The target is a bacterial DUF721 domain-containing protein.

Target sequence: MDSLSTLLGNKNFDEPPEMASIKKYVRDEFKVEVGVQVRDKDIVISVPNSALASTLRLRGPEIKRRCQLDKRLTFRIG

Starting binder sequence: MDEEEKIFFKAYKKVLKLTGSKEDAIDIMTKVMKDIYLNQSPKSAKEFKKLVTEKADKYYKEWLKEKKNS

A model of the two together, with the target as the first chain:
Amino acid sequence: MDSLSTLLGNKNFDEPPEMASIKKYVRDEFKVEVGVQVRDKDIVISVPNSALASTLRLRGPEIKRRCQLDKRLTFRIG
Amino acid sequence: MDEEEKIFFKAYKKVLKLTGSKEDAIDIMTKVMKDIYLNQSPKSAKEFKKLVTEKADKYYKEWLKEKKNS
């Protein structure tokens, strides 16, 4: 059972701590999985719902503080 | 701006005016969206608007009680 899960899920091993922190924050607050992509100038967070995206956008400063981020957050529907 | 986002933002502006605090208004709207996302399944923008309006009033009143009791 675990070998198939390990094969599919091993990419979490390489995930930067800040990406994991963002995913945990959203999962804890909203029970939603988001995509996170770190780019040179920003961090892109892909949210499945526009009203949730708006909510998270308003909480941007708190997310940056809690996850110790030094880049601008960009929220998109995706 | 899509219809659900307009509905959310209109409710947020009203709550912001009532509380006078951006941080508190964001907290209230967060509770609204958690309640709707976890406990309701609106099938249309009209139903979503009704729920946002109802829940914003509910959580604002709870915020008032907490503020009075703390």
């Amino acid at each position: 059972m675990d070998s198939l899960s390990t094969l599919l899920g091993n990419k979490n091993f390489d995930e930067p701590p800040e990406m994991a922190s963002i995913k945990k924050y959203v999962r804890d607050e909203f029970k939603v999985e988001v995509g996170v992509q770190v780019r040179d100038k920003d961090i892109v967070i892909s949210v499945p719902n526009s009203a949730l995206a708006s909510t998270l956008r308003l909480r941007g400063p708190e997310i940056k503080r809690r996850c110790q981020l030094d880049k601008r957050l960009t929220f998109r529907i995706g | 701006m899509d219809e659900e986002e307009k509905i959310f933002f209109k409710a947020y502006k009203k709550v912001l005016k009532l509380t006078g605090s951006k941080e508190d208004a964001i907290d209230i709207m967060t509770k609204v969206m958690k309640d709707i996302y976890l406990n309701q399944s609106p099938k249309s923008a009209k139903e979503f608007k009704k729920l946002v309006t109802e829940k914003a009033d509910k959580y604002y009143k709870e915020w008032l009680k907490e503020k009075k009791n703390s």

None of these binders has been made or tested, so every structure and binding effect described here is a prediction.

## Step 1: T30I+K34F+F48L

With T30I+K34F+F48L, predicted affinity decreases. Two polar side chains on binder helix 2 become hydrophobic, and an aromatic ring on helix 3 gives way to leucine. Neither the starting binder nor this variant can be placed reliably on the target, so contacts cannot explain the result. The starting binder remains the current lead.

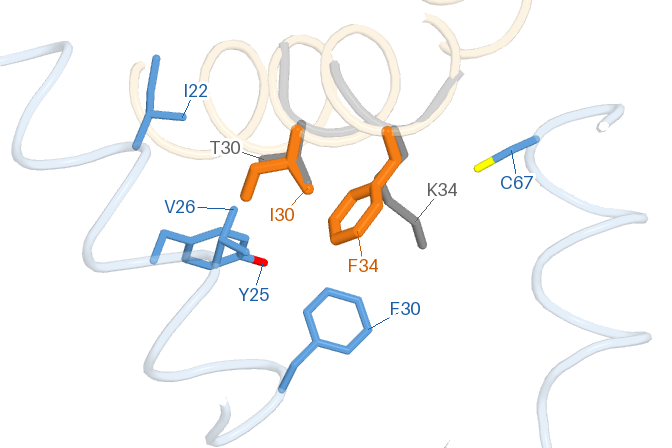
K34F and T30I near target Tyr25, Val26 and Phe30, with the old binder laid onto the new pose; old side chains are gray, new ones orange and target residues blue. In every panel, a dashed line is a polar contact in that particular model; the text counts only contacts that most of the models share.

## Step 2: E5H+D27W+Y37W

E5H+D27W+Y37W gives a poorer predicted binder than the current lead. The binder loses a negative charge on each of its first two helices and gains two bulky tryptophans on helix 2. Its position on the target is still uncertain, leaving the cause open.

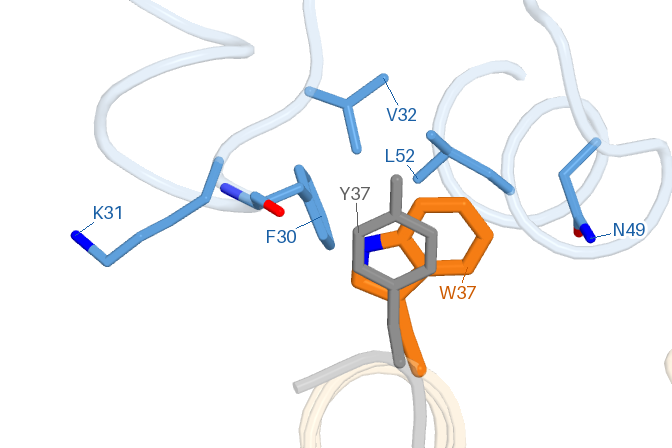
Y37W beside target Phe30, Lys31, Val32, Asn49 and Leu52.

## Step 3: E5V+F8H+Y12R

E5V+F8H+Y12R is computed to be unfavorable. All three mutations lie on binder helix 1, which loses an acid and gains a positive charge. No dependable binding mode emerges to show why this ranks worse.

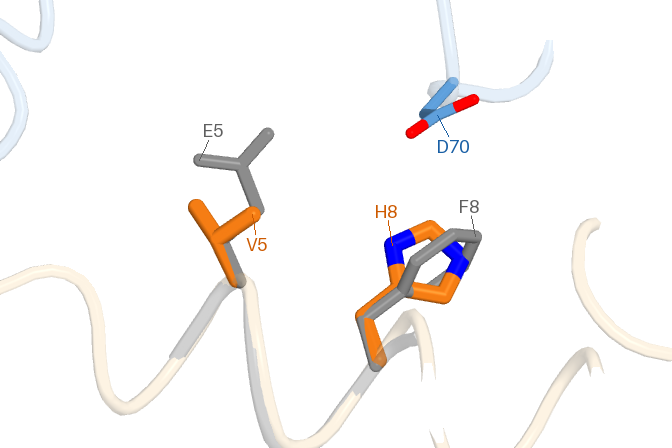
F8H and E5V near target Asp70, with the old binder laid onto the new pose.

## Step 4: E5Q+K34I+L38Y

Predicted binding is reduced by E5Q+K34I+L38Y. Binder Glu5 becomes a neutral amide, while helix 2 trades a lysine for isoleucine and a leucine for the larger tyrosine. The complex is again too uncertain for a structural explanation.

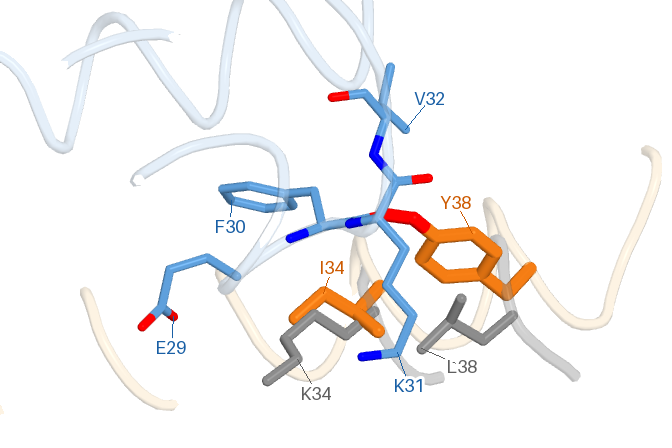
L38Y and K34I beside target Glu29, Phe30, Lys31 and Val32.

## Step 5: E5T+K34V

E5T+K34V ranks worse than the current lead. Long, charged side chains on binder helices 1 and 2 become short, beta-branched ones. Such residues generally suit helices less well, which may contribute, but there are no trustworthy contacts to compare.

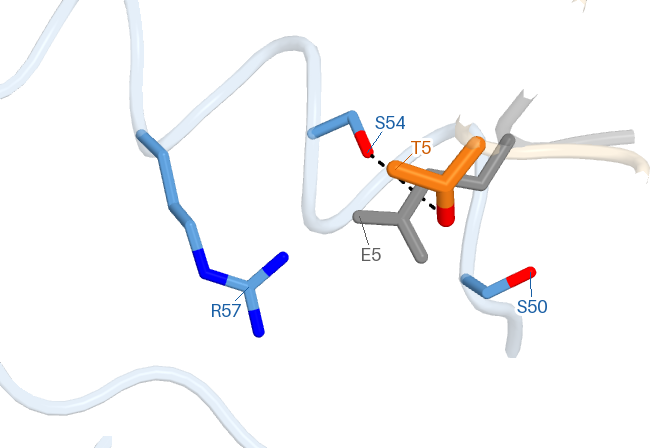
E5T near target Ser50, Ser54 and Arg57.

## Step 6: F8T+T30I+M33L

Predicted affinity decreases with F8T+T30I+M33L. Binder helix 1 loses an aromatic ring, and helix 2 receives two branched hydrophobic residues. The placement stays unresolved, as does the reason for the loss, and the starting sequence is still the current lead.

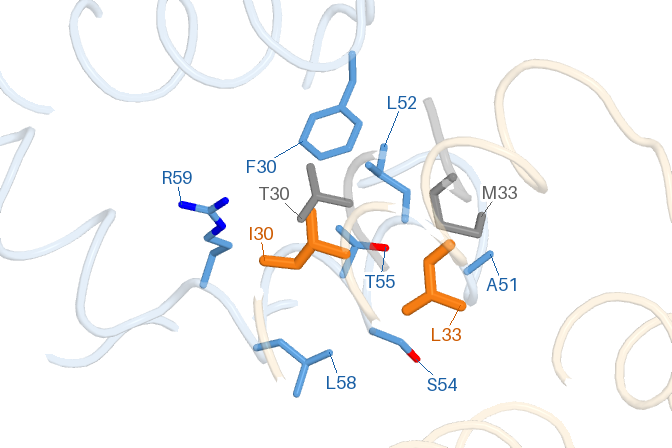
M33L and T30I among target Phe30, Ala51, Leu52, Thr55 and Arg59.

## Step 7: E4D+F9Y+Y12L

E4D+F9Y+Y12L yields a better predicted binder, which becomes the current lead. With these changes to helix 1, the binder takes a well-defined position. Its Tyr9 rests against target Ser54 and its Leu12 against target Leu58, while its Asp4 only grazes target Asn49, Ser50 and Ala51.

The pairing of leucines plausibly buries hydrophobic surface, and tyrosine may suit the partly polar surroundings of a serine. Because the mutations arrive together, none can be credited alone. All three are carried forward.

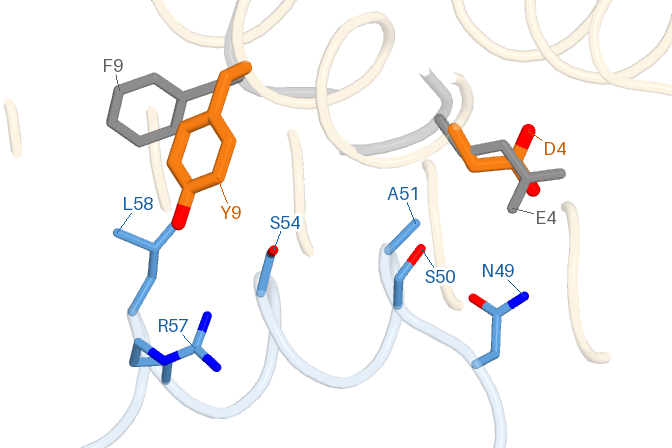
F9Y and E4D with target Asn49, Ser50, Ala51, Ser54, Arg57 and Leu58.

## Step 8: M33L+A56V

M33L+A56V is computed to be unfavorable. In the current lead, Met33 on helix 2 nestles against target Ala51 and Thr55, whereas Ala56 on helix 3 makes no consistent contact with the target. The variant loses its defined placement. Branched leucine may fit less well than flexible methionine, or valine may disturb the binder's own fold.

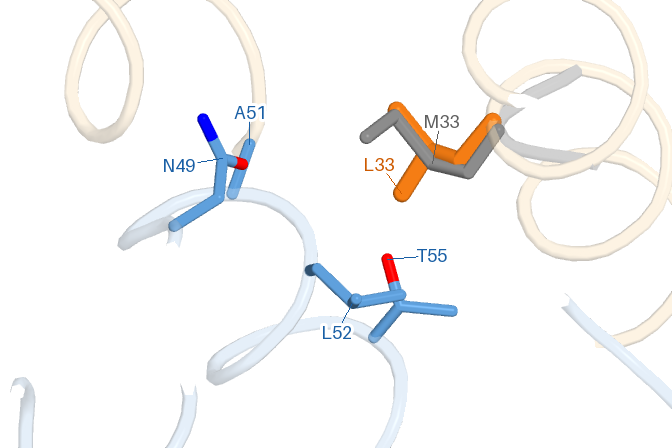
M33L near target Asn49, Ala51, Leu52 and Thr55, with the variant laid onto the earlier design's pose.

## Step 9: F8M+M33L

F8M+M33L is a poorer predicted binder than the current lead. Before the change, binder Phe8 lies across target Ser54, Thr55 and Leu58, and binder Met33 covers neighboring surface on the same target helix. Afterward, no reliable binding mode remains. Losing the broad ring could be responsible, although the recurrence of M33L casts suspicion on that mutation too.

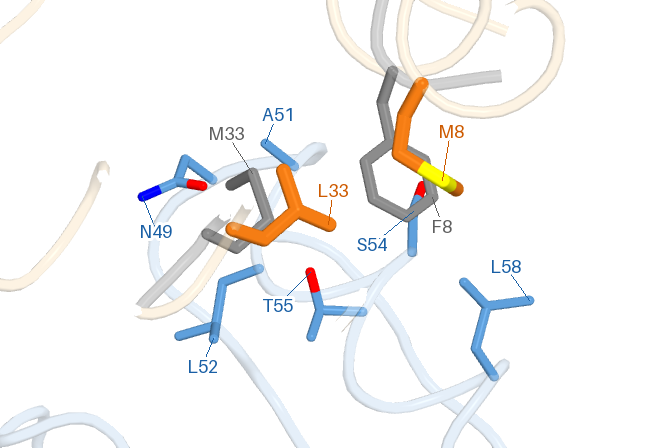
M33L and F8M beside target Ala51, Leu52, Ser54, Thr55 and Leu58.

## Step 10: D4T+E5T+M33A

With D4T+E5T+M33A, predicted binding is reduced. Binder Asp4 is peripheral in the current lead, but its neighbor Glu5 forms a hydrogen bond to target Ser54 and a salt bridge with target Arg57. Threonine lacks glutamate's reach and charge, and alanine probably leaves a gap where binder Met33 meets target Ala51 and Thr55. These are inferences from the old contacts, since the variant has no clear position on the target.

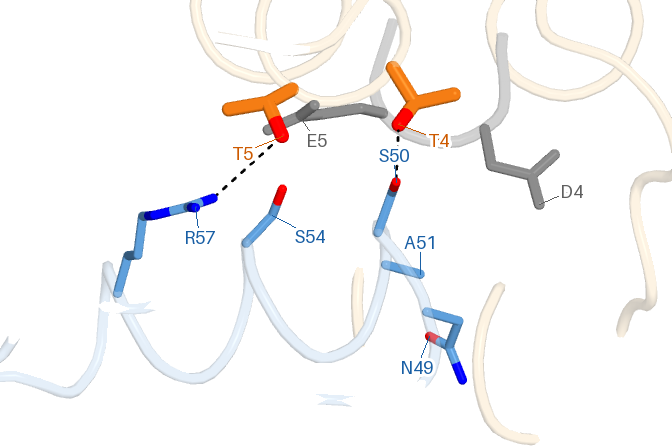
E5T and D4T near target Asn49, Ser50, Ala51, Ser54 and Arg57.

## Step 11: Y37T+L38S

With Y37T+L38S, predicted affinity increases greatly, and this variant becomes the current lead. Both mutations shrink side chains on binder helix 2. The old Tyr37 lies against target Val32, Asn49 and Leu52; the new Thr37 contacts target Phe30 and Val32 and hydrogen-bonds to the backbone of that phenylalanine. Binder Leu38 leans on target Phe30 and Lys31, whereas serine only brushes these residues and target Glu29.

Elsewhere, binder Met33 gains contact with target Leu52, and binder Lys34 with target Glu29, while binder Glu5 loses its salt bridge to target Arg57. The smaller side chains may let helix 2 settle more snugly, though their separate contributions are unknown.

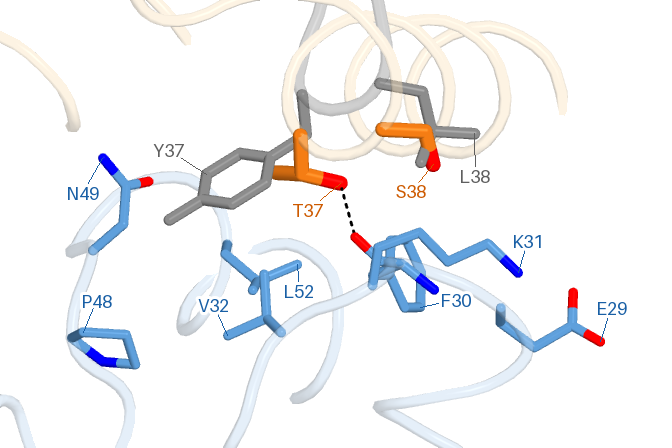
Y37T and L38S with target Glu29, Phe30, Lys31, Val32, Asn49 and Leu52.

## Step 12: I26V+M33L

I26V+M33L ranks far worse than the current lead. On helix 2 of that lead, Ile26 touches target Leu58, and Met33 fits against target Ala51, Leu52 and Thr55. Both substitutions are chemically conservative, yet the binder can no longer be positioned with confidence. This suggests that side-chain length and shape matter at one or both sites.

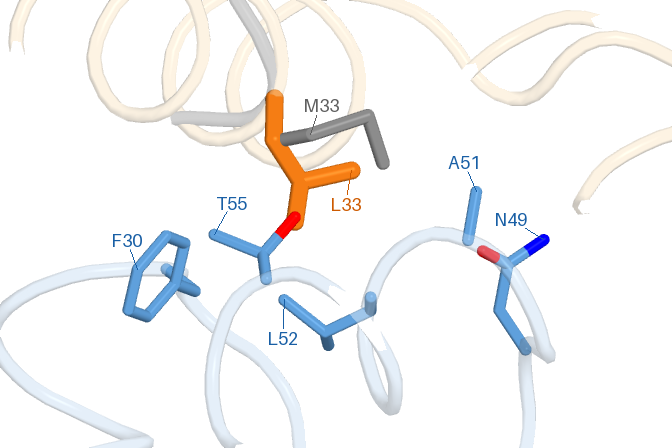
M33L near target Phe30, Ala51, Leu52 and Thr55, with the variant laid onto the earlier design's pose.

## Step 13: D2H+I26W

D2H+I26W is computed to be strongly unfavorable. Binder Asp2, in a loop, hydrogen-bonds to target Ser50, but histidine there finds no lasting partner on the target. The binder also docks differently, with its Trp26 against target Pro61 and Arg65, whereas its Ile26 meets target Leu58. Tryptophan may be too large for the original site, and the lost hydrogen bond may add to the cost.

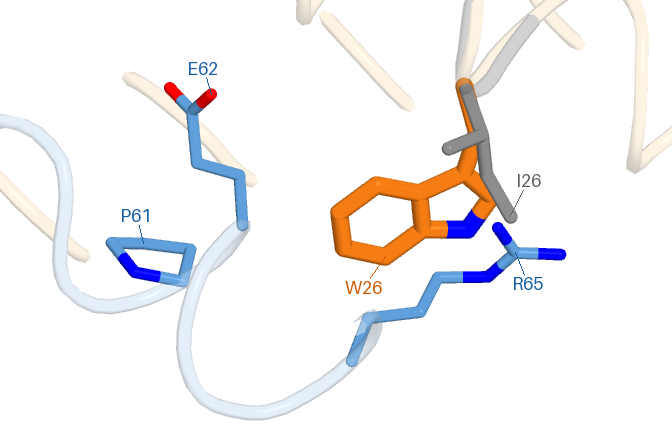
I26W near target Pro61, Glu62 and Arg65, with the old binder laid onto the new pose.

## Step 14: I26M+D27E+M33F

Predicted binding is sharply reduced by I26M+D27E+M33F. These helix 2 mutations alter the hydrophobic residues facing target Leu58, Ala51, Leu52 and Thr55, along with binder Asp27, which forms a salt bridge with target Arg59. Glutamate keeps the charge but extends it farther, and a rigid phenyl ring may not fit where methionine does. The variant's placement is uncertain, so neither idea can be checked against new contacts.

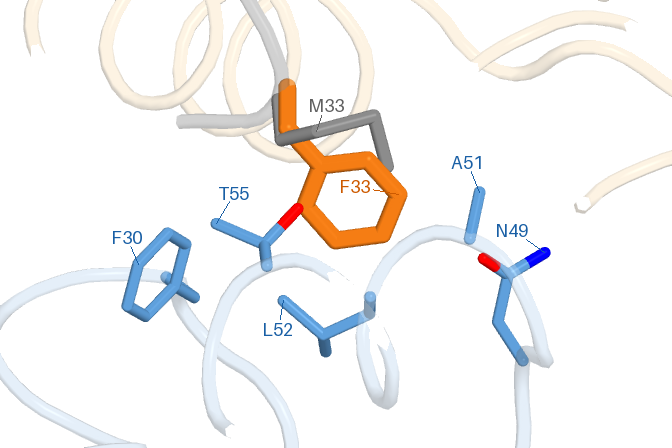
M33F near target Phe30, Ala51, Leu52 and Thr55, with the variant laid onto the earlier design's pose.

## Step 15: I26M+S38Y

I26M+S38Y gives a much poorer predicted binder. Binder Met26 keeps isoleucine's contact with target Leu58. Binder Tyr38 presses against target Glu29, Phe30 and Lys31, which serine only skims, and hydrogen-bonds to the backbone of that glutamate. The salt bridge from binder Glu5 to target Arg57 also returns.

However, binder Asp27 loses its salt bridge to target Arg59, binder Thr30 its packing with target Thr55, and binder Thr37 its packing with target Phe30. A bulky residue at position 38 may shift helix 2 at a cost that outweighs the local gains, although I26M could share the blame.

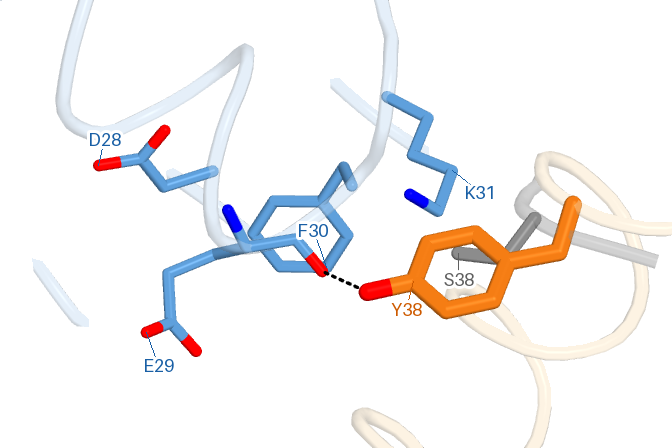
S38Y beside target Asp28, Glu29, Phe30 and Lys31.

## Step 16: D4P+E5N

Predicted affinity decreases steeply with D4P+E5N. Binder Pro4, like the aspartate it replaces, lightly touches target Ser50 and Ala51, though no longer Asn49. Binder Asn5 retains the hydrogen bond to target Ser54. Such similar contacts do not explain so large a loss; an altered start to helix 1 is one possibility.

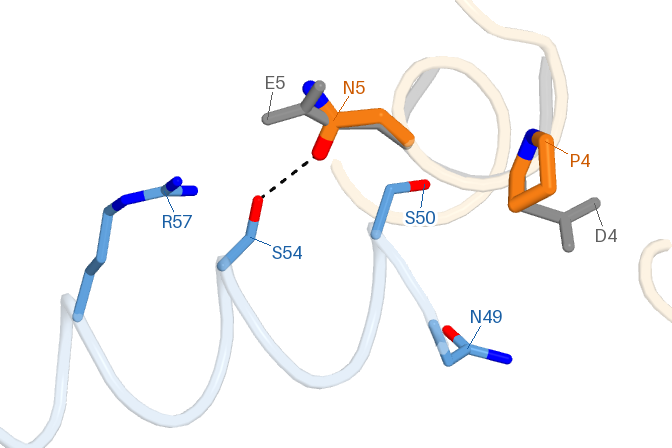
E5N and D4P near target Asn49, Ser50, Ser54 and Arg57.

## The best design and what the predictions favor

The best design comes from step 11. It carries E4D+F9Y+Y12L+Y37T+L38S, ranks far better than the starting binder, and has a confidently predicted interface.

Final binder sequence: MDEDEKIFYKALKKVLKLTGSKEDAIDIMTKVMKDITSNQSPKSAKEFKKLVTEKADKYYKEWLKEKKNS

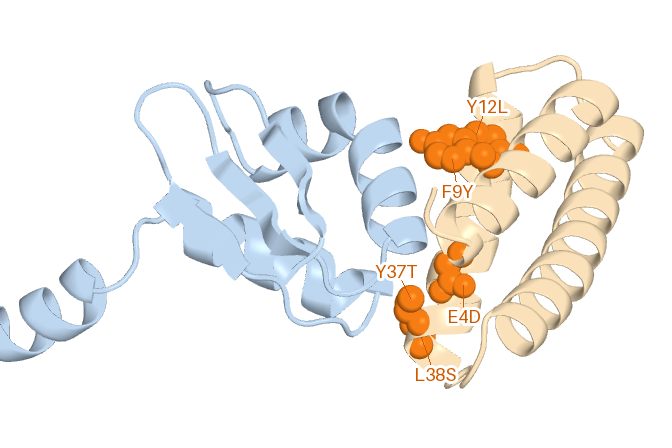
The whole final complex, with the target pale blue, the binder pale orange and the side chains that differ from the start as orange spheres.

The predictions favor hydrophobic coverage of the target helix from Ala51 to Leu58. The binder supplies it with aromatic Phe8, branched Ile26 and flexible Met33, supported by Tyr9 and Phe48. Polar partners surround this patch: binder Asp2, Glu5 and Thr30 hydrogen-bond to target Ser50, Ser54 and Arg59, respectively. Binder Asp27 complements the charge of target Arg59, and binder Lys34 that of target Glu29.

Opposite target residues Glu29 to Val32, the predictions favor a small, polar pair at binder positions 37 and 38, with threonine reaching the target backbone and serine making little contact.

They disfavor designs with a bulky residue at binder position 38, and designs that replace binder Glu5, Phe8, Ile26 or Met33, even conservatively. Each of those positions is changed only alongside others, so the individual cautions remain inferences.